The surface this binder covers has two parts: a helical face, and the loops that run beside it. It belongs to an AraC family transcriptional regulator from Pseudomonadota, possibly a single domain of that protein. The binder is a 76-residue minibinder that rests its second helix there. Every structure and every verdict on binding here comes from computation, not experiment.

The target's sequence is: MRLLLDEVMLVPSLPLHLPRPADASLRQICDTIAGAPDTALTLADWGARLSLDPKTIQRRFARETGMTFGQWRQQARLLAALEKLAAGSKVVDVALDLGYDSPSAFATMFRRQFGVPPSAFFR

The binder starts as: SLLEIIEDFKEKVEDTVKKLKSIDKELEKTIKDIKNGKGTRKEQLQKLVKTAVKLIRTLHSASADIADFILALKKQ

Predicted structure:
């Protein structure tokens, strides 16, 4: 018998925390991601743009937000995904619009966060 | 100046209040629509999730505004 409690324990929380860092360079990164969640810019790309070592960016990001760069970007994309799905966008289009490598990668991330695939979220 | 810092924060608070009032209106309309049998269950859920995301974004923005205000006060 599958318990409802087991299902609740497997469903990750909605992102309630998307902290904005105090550092001006990190804010530029976060604001760019928020405005264009599909951006493919890596920490190395940001390092080049900001003339900062990527390890320094990652360390400051973790210190100021409690998250890695990748975690923060995924949370921001998750919020954008919910908004697009609620607007009626198809799962495949949402995955492409948000810069996921494939609809399968998006579905895996979404299921990890919500416990259900994106195709079933509004059923 | 201190006054400029306070006035800037007051403007941010006013913006947040406007957004929260808009969200409240959206929920009020959704409640009325549900009570009147308007929309499919899927359409109703889509509206609620859209409103919830709007609220989450508003709260993140407000949290950032508070942090900015505290930092600006420390520099005085």
């Amino acid at each position: 018998m599958r318990l409802l409690l087991d299902e609740v324990m497997l469903v990750p929380s909605l992102p309630l925390h998307l902290p904005r860092p105090a550092d001006a360079s990190l804010r530029q990164i976060c604001d760019t991601i928020a405005g264009a969640p599909d951006t493919a810019l890596t920490l190395a790309d940001w390092g080049a743009r900001l003339s900062l070592d990527p390890k320094t960016i990652q360390r400051r990001f973790a210190r100021e937000t409690g998250m890695t760069f990748g975690q923060w970007r995924q949370q921001a994309r998750l919020l954008a995904a919910l908004e697009k799905l609620a607007a009626g966008s198809k799962v495949v289009d949402v995955a492409l619009d948000l810069g996921y490598d494939s609809p399968s990668a998006f579905a895996t991330m979404f299921r990890r966060q919500f416990g259900v695939p994106p195709s079933a979220f509004f059923r | 100046s201190l006054l400029e810092i306070i006035e800037d924060f007051k403007e941010k608070v006013e913006d947040t209040v406007k957004k929260l009032k808009s969200i409240d209106k959206e929920l009020e309309k959704t409640i009325k629509d549900i009570k009147n049998g308007k929309g499919t269950r899927k359409e109703q859920l889509q509206k609620l999730v859209k409103t919830a995301v709007k609220l989450i974004r508003t709260l993140h923005s407000a949290s950032a505004d508070i942090a900015d205000f505290i930092l600006a006060l420390k520099k005085q």

Each design is built from, and compared with, the best so far, which we call the parent. Replacements are always in the binder, and the residues they touch are the target's.

We begin with isoleucine in place of Leu45, proline in place of Val49 and methionine in place of Arg57. Leu45 touches Phe122, Val49 touches Ala86 and Phe122, and Arg57 lies on Leu79 while forming a salt bridge with Glu83. This design is predicted to bind more weakly, with no reliable placement on the target. Proline may disturb the helix, and methionine cannot form the bridge.

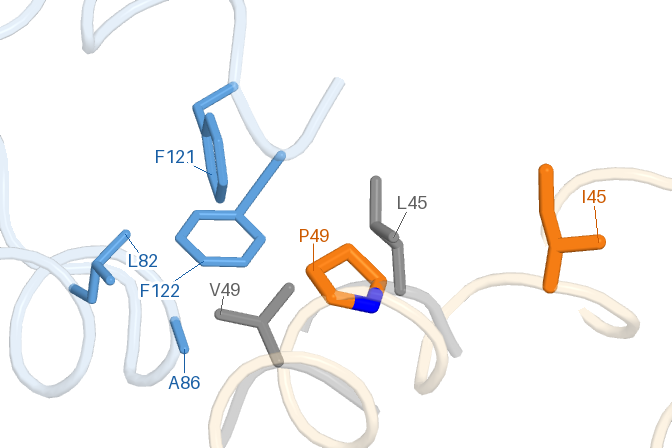
Pro49 and Ile45 near the target's Ala86 and Phe122, with old side chains gray, new ones orange and target residues blue. The close-ups each come from a single predicted structure, whose polar contacts are dashed; a bond that most other predictions lack is treated as absent in the text.

Next come asparagine in place of Gln46, methionine in place of Val49 and isoleucine in place of Lys50. All three originals touch Ala86, and the first two also touch Phe122. The combination is predicted to be deleterious. Its position is uncertain, so contacts offer no explanation.

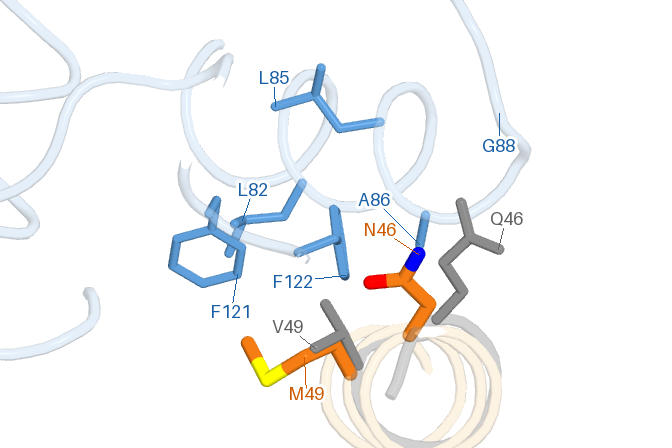
Asn46 and Met49 near the target's Ala86 and Phe122.

Now tyrosine replaces Leu45, on Phe122; glycine replaces Ala64, on Arg20; and proline replaces Asp68, the salt-bridge partner of Arg27. Binding is predicted to weaken, and no dependable complex emerges. Glycine and proline both tend to destabilize helices, and a charge pair goes too.

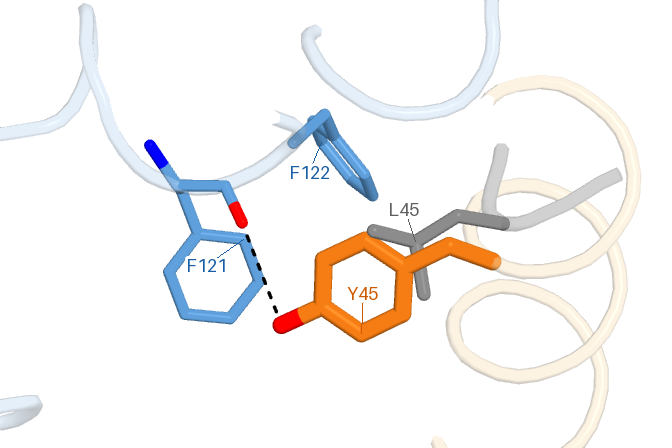
Tyr45 beside the target's Phe121 and Phe122.

Take valine in place of Lys42, which touches Phe122, and histidine in place of Arg57, the partner of Glu83. The pair is predicted to be deleterious, leaving the binding mode unclear. Histidine, shorter and mostly uncharged, is probably a poor match for glutamate.

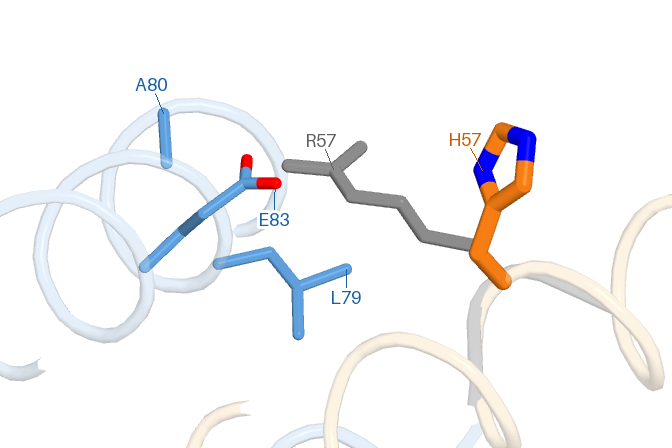
His57 near the target's Leu79 and Glu83.

Another design has leucine in place of Val49, tyrosine in place of Ile56 and aspartate in place of Ala64, changing residues that touch Ala86 and Phe122, Leu79, and Arg20, respectively. It is predicted to bind more weakly. Without a trustworthy structure, crowding at 49 is only a guess.

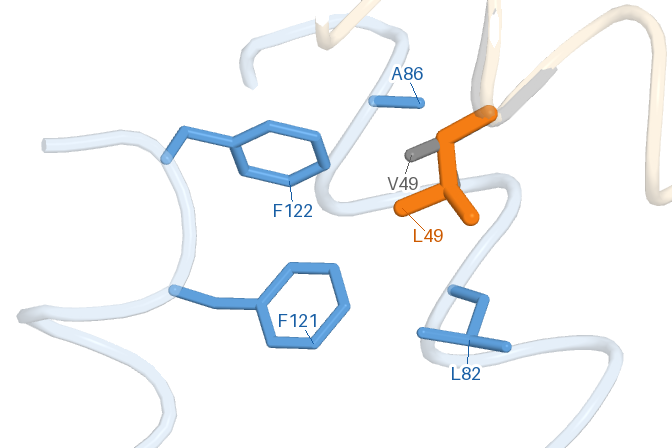
Leu49 near the target's Ala86 and Phe122.

In mid-helix, Val53 touches Glu83, Ile56 touches Leu79, and Arg57 touches both. They become isoleucine, tyrosine and glutamine, in that order. The prediction is weaker binding, with no settled orientation. Glutamine removes the positive charge facing Glu83, which may contribute.

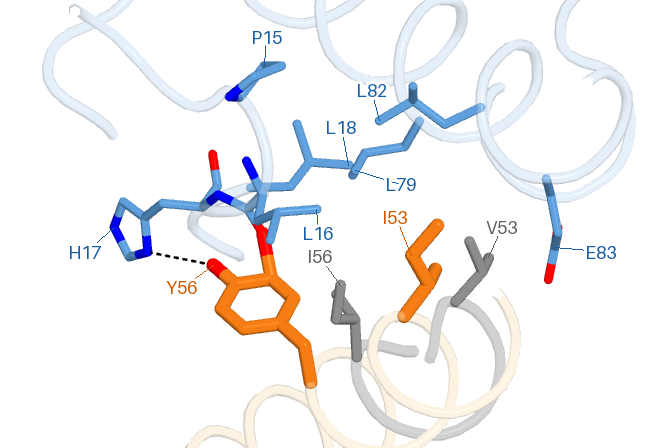
Tyr56 and Ile53 near the target's Leu16, Leu79 and Glu83.

Consider methionine in place of Gln46 and histidine in place of Lys50, both on Ala86, with tyrosine in place of the salt-bridging Arg57. These replacements are predicted to be deleterious. The docking is doubtful, but once more Glu83 has no positive partner at 57.

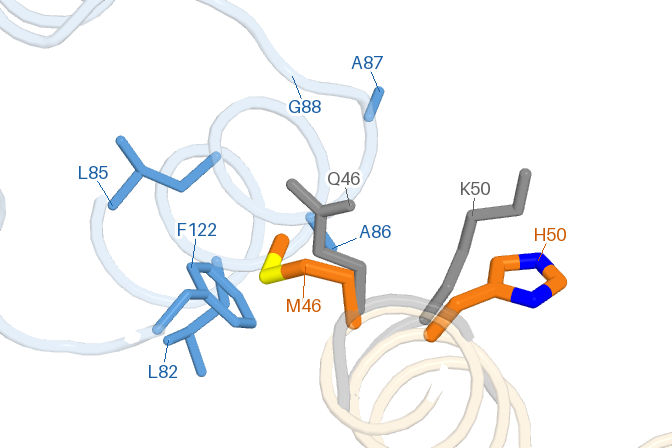
Met46 and His50 near the target's Ala86 and Phe122.

Then we have tyrosines in place of Lys50, on Ala86, and Ile56, on Leu79, with lysine in place of Arg57, opposite Glu83. This set is predicted to be neutral, so the parent stays. Tyr50 touches Glu83, Ala86 and Ala87, and Lys57 keeps the salt bridge. Tyr56 packs against Leu16 and Leu79 and hydrogen-bonds to the backbone of Leu16 and Leu18, while the binder's His60 loses its bond to Leu16. Gains and losses may simply cancel.

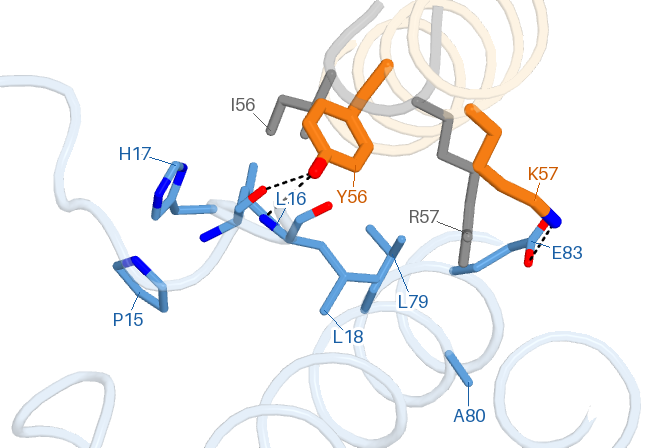
Tyr56 and Lys57 near the target's Leu16, Leu18, Leu79 and Glu83.

Valine now stands in place of Leu45 and leucine in place of Gln46, both contacts of Phe122, with methionine in place of Arg57, the partner of Glu83. The design is predicted to bind more weakly and cannot be placed with confidence. The missing charge is again a suspect.

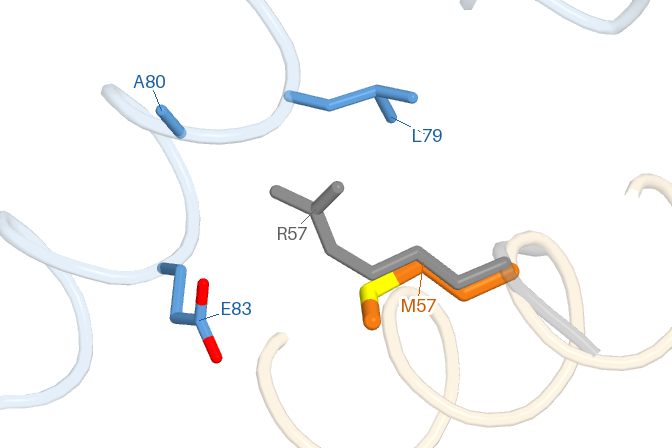
Met57 near the target's Leu79 and Glu83.

Methionine in place of Arg57 also appears with tyrosine in place of Leu45 and valine in place of Ile56, altering contacts with Glu83, Phe122 and Leu79. The effect is predicted to be deleterious, with the complex unresolved. Valine may offer Leu79 less packing, on top of the lost bridge.

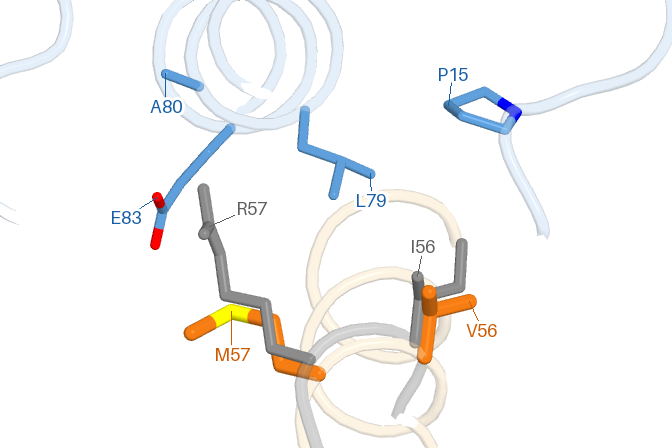
Met57 and Val56 near the target's Pro15, Leu79 and Glu83.

Next, tryptophan replaces Gln46, on Ala86 and Phe122; tyrosine replaces Val53, on Glu83; and valine replaces His60, which hydrogen-bonds to the backbone of Leu16 and Leu18. Weaker binding is predicted, without a credible arrangement. Valine's side chain cannot make those bonds, and the two aromatics may be too bulky.

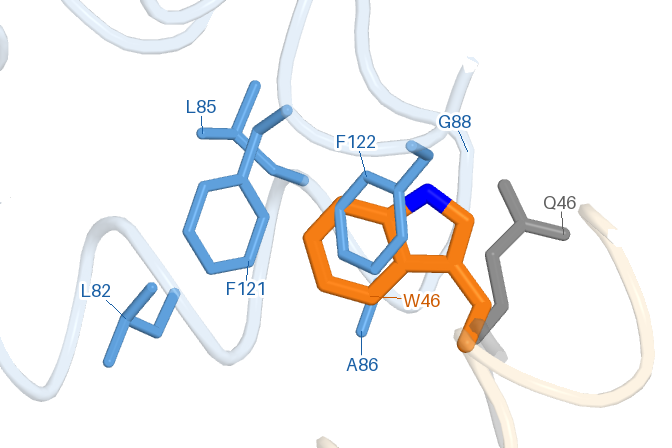
Trp46 near the target's Ala86 and Phe122.

Three residues with no steady target contact change together: aspartate in place of Glu4, threonine in place of Ile66 and valine in place of Ile70. They are predicted to be neutral, and the parent is retained. The new residues make no lasting contact either, which likely explains it.

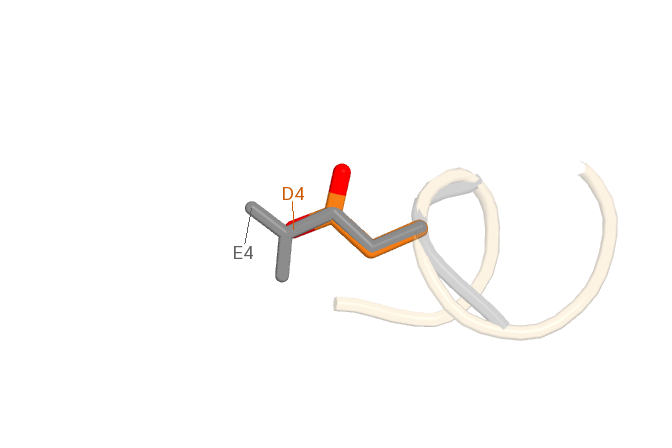
Asp4, with no target residue close enough to draw.

Now we put threonines in place of Val49, on Ala86 and Phe122, and Val53, on Glu83, with valine in place of the backbone-binding His60. This design is predicted to bind far more weakly. No reliable structure results, but plausibly two packing positions turn polar just as a hydrogen-bonding position turns nonpolar.

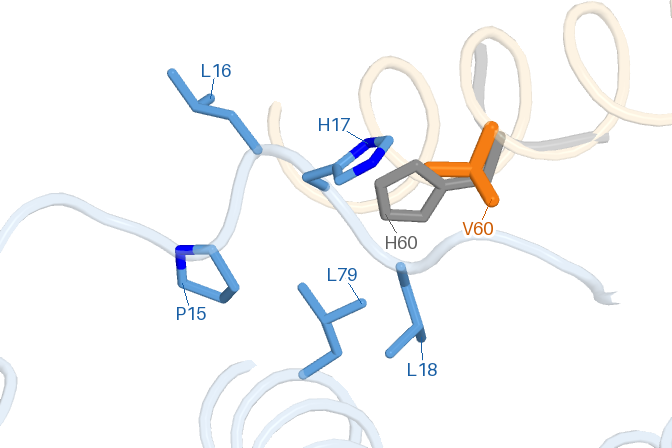
Val60 near the target's Leu16 and Leu18.

Here histidine replaces Gln46 and tyrosine replaces Lys50, both on Ala86, while arginine replaces His60 at the Leu16 and Leu18 backbone. The result is predicted to be deleterious, and the fit is uncertain. Arginine can donate hydrogen bonds, but may be too long for this site.

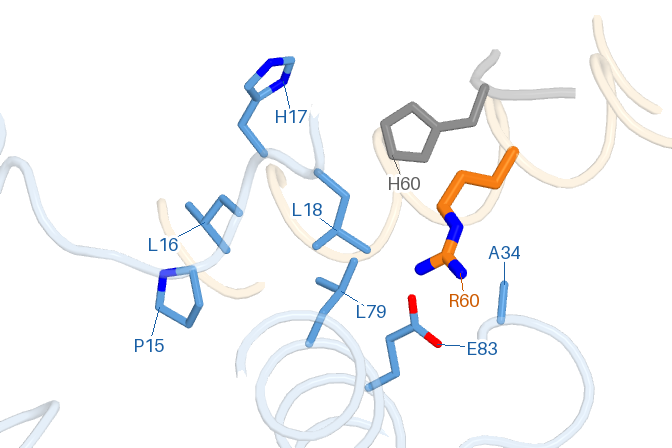
Arg60 near the target's Leu16, His17 and Leu18.

Two of those positions change again: glutamine in place of Lys50, on Ala86, and asparagine in place of His60, bonded to Leu16 and Leu18. The design is predicted to bind far more tightly and becomes the parent. Gln50 adds a hydrogen bond to the Ala86 backbone, while Asn60 keeps both backbone bonds and the packing on Leu18. Amides can both donate and accept hydrogen bonds, which probably suits exposed backbone, though we cannot divide the credit.

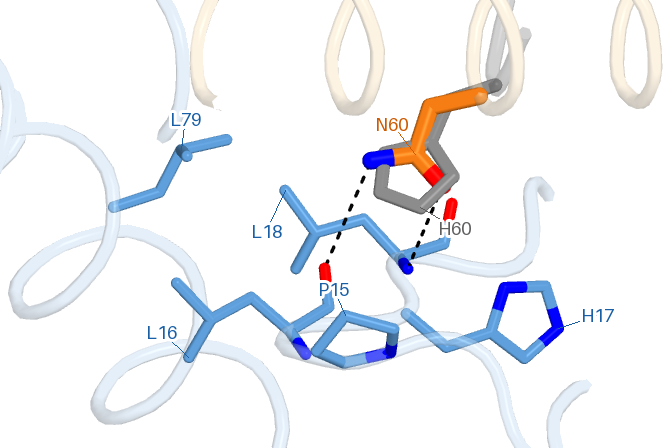
Asn60 beside the target's Leu16, His17 and Leu18.

On this parent we put arginine in place of Leu48, which has no steady contact; alanine in place of Val49, here touching Leu82, Ala86, Phe121 and Phe122; and glutamate in place of Ser63, which only grazes His17. The set is predicted to be beneficial and is carried forward. Arg48 forms a salt bridge with the target's Glu7, Glu63 hydrogen-bonds to His17, and Ala49 touches only Phe122. The binder's Arg41 and Leu45 now reach Arg123, and its Leu55 reaches Val8. The new polar contacts may be responsible, or alanine may let the helix settle differently.

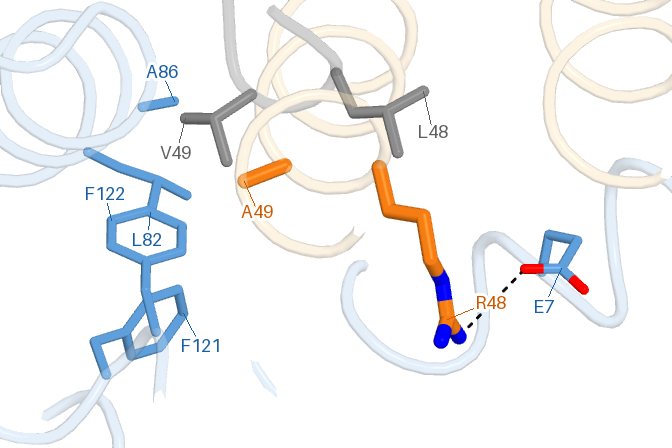
Ala49 and Arg48 near the target's Glu7, Ala86 and Phe122.

Then valine replaces Ile6, which lacks steady contact; valine replaces Ala67, which brushes Arg20 and Arg27; and glutamate replaces Leu71, on Ala22. This design is predicted to bind more tightly, and all three replacements are kept. Val67 packs against Arg20, Glu71 still touches Ala22, and Val6 stays off the interface, while the binder's Leu45 loses Arg123. Fuller packing and added negative charge near the arginines are possible reasons.

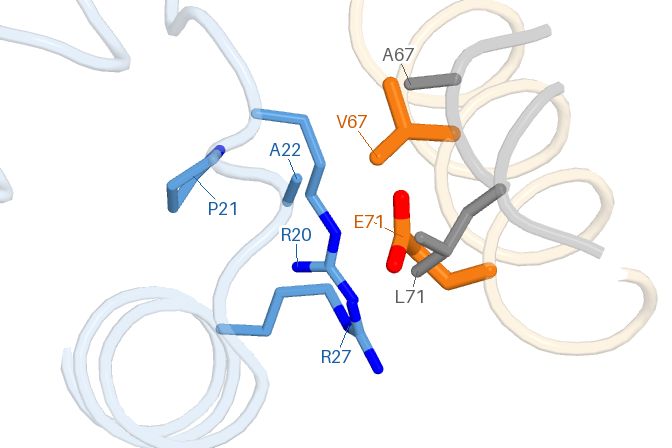
Val67 and Glu71 near the target's Arg20, Ala22 and Arg27.

That design is the best overall, predicted to bind far more tightly than the start, with a confidently modelled interface. Its sequence is: SLLEIVEDFKEKVEDTVKKLKSIDKELEKTIKDIKNGKGTRKEQLQKRAQTAVKLIRTLNSAEADIVDFIEALKKQ

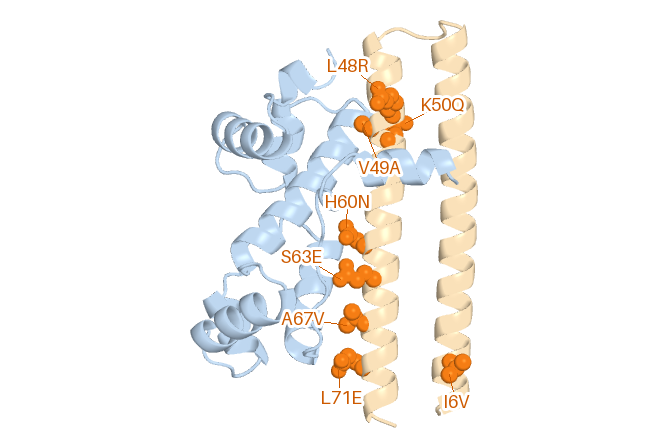
The final complex, with the target pale blue, the binder pale orange and side chains that differ from the start as orange spheres.

So what does this target want? The predictions favor amides facing its backbone: the binder's Gln50 at Ala86, and Asn60 at Leu16 and Leu18. They favor a positive charge at 57 for Glu83, and glutamate at 63 for His17. Around the target's Arg20 and Arg27, they favor compact nonpolar residues at 64 and 67, with Asp68 bridging to both arginines.

Packing comes from the binder's Leu45, Gln46 and a small residue at 49 against Phe122, from Val53 and Ile56 against Leu79, and from Leu55 and Leu59 against Val8 and Leu14. Its Arg41 bonds to the Arg123 backbone, whereas the Arg48 salt bridge does not persist in the final model.

The predictions argue against proline or glycine in the contact helix, larger residues at 49, valine or arginine at 60, losing the charge at 57, and the replacements tried at 45 and 46. Since replacements always came in groups, each of these lessons remains an inference.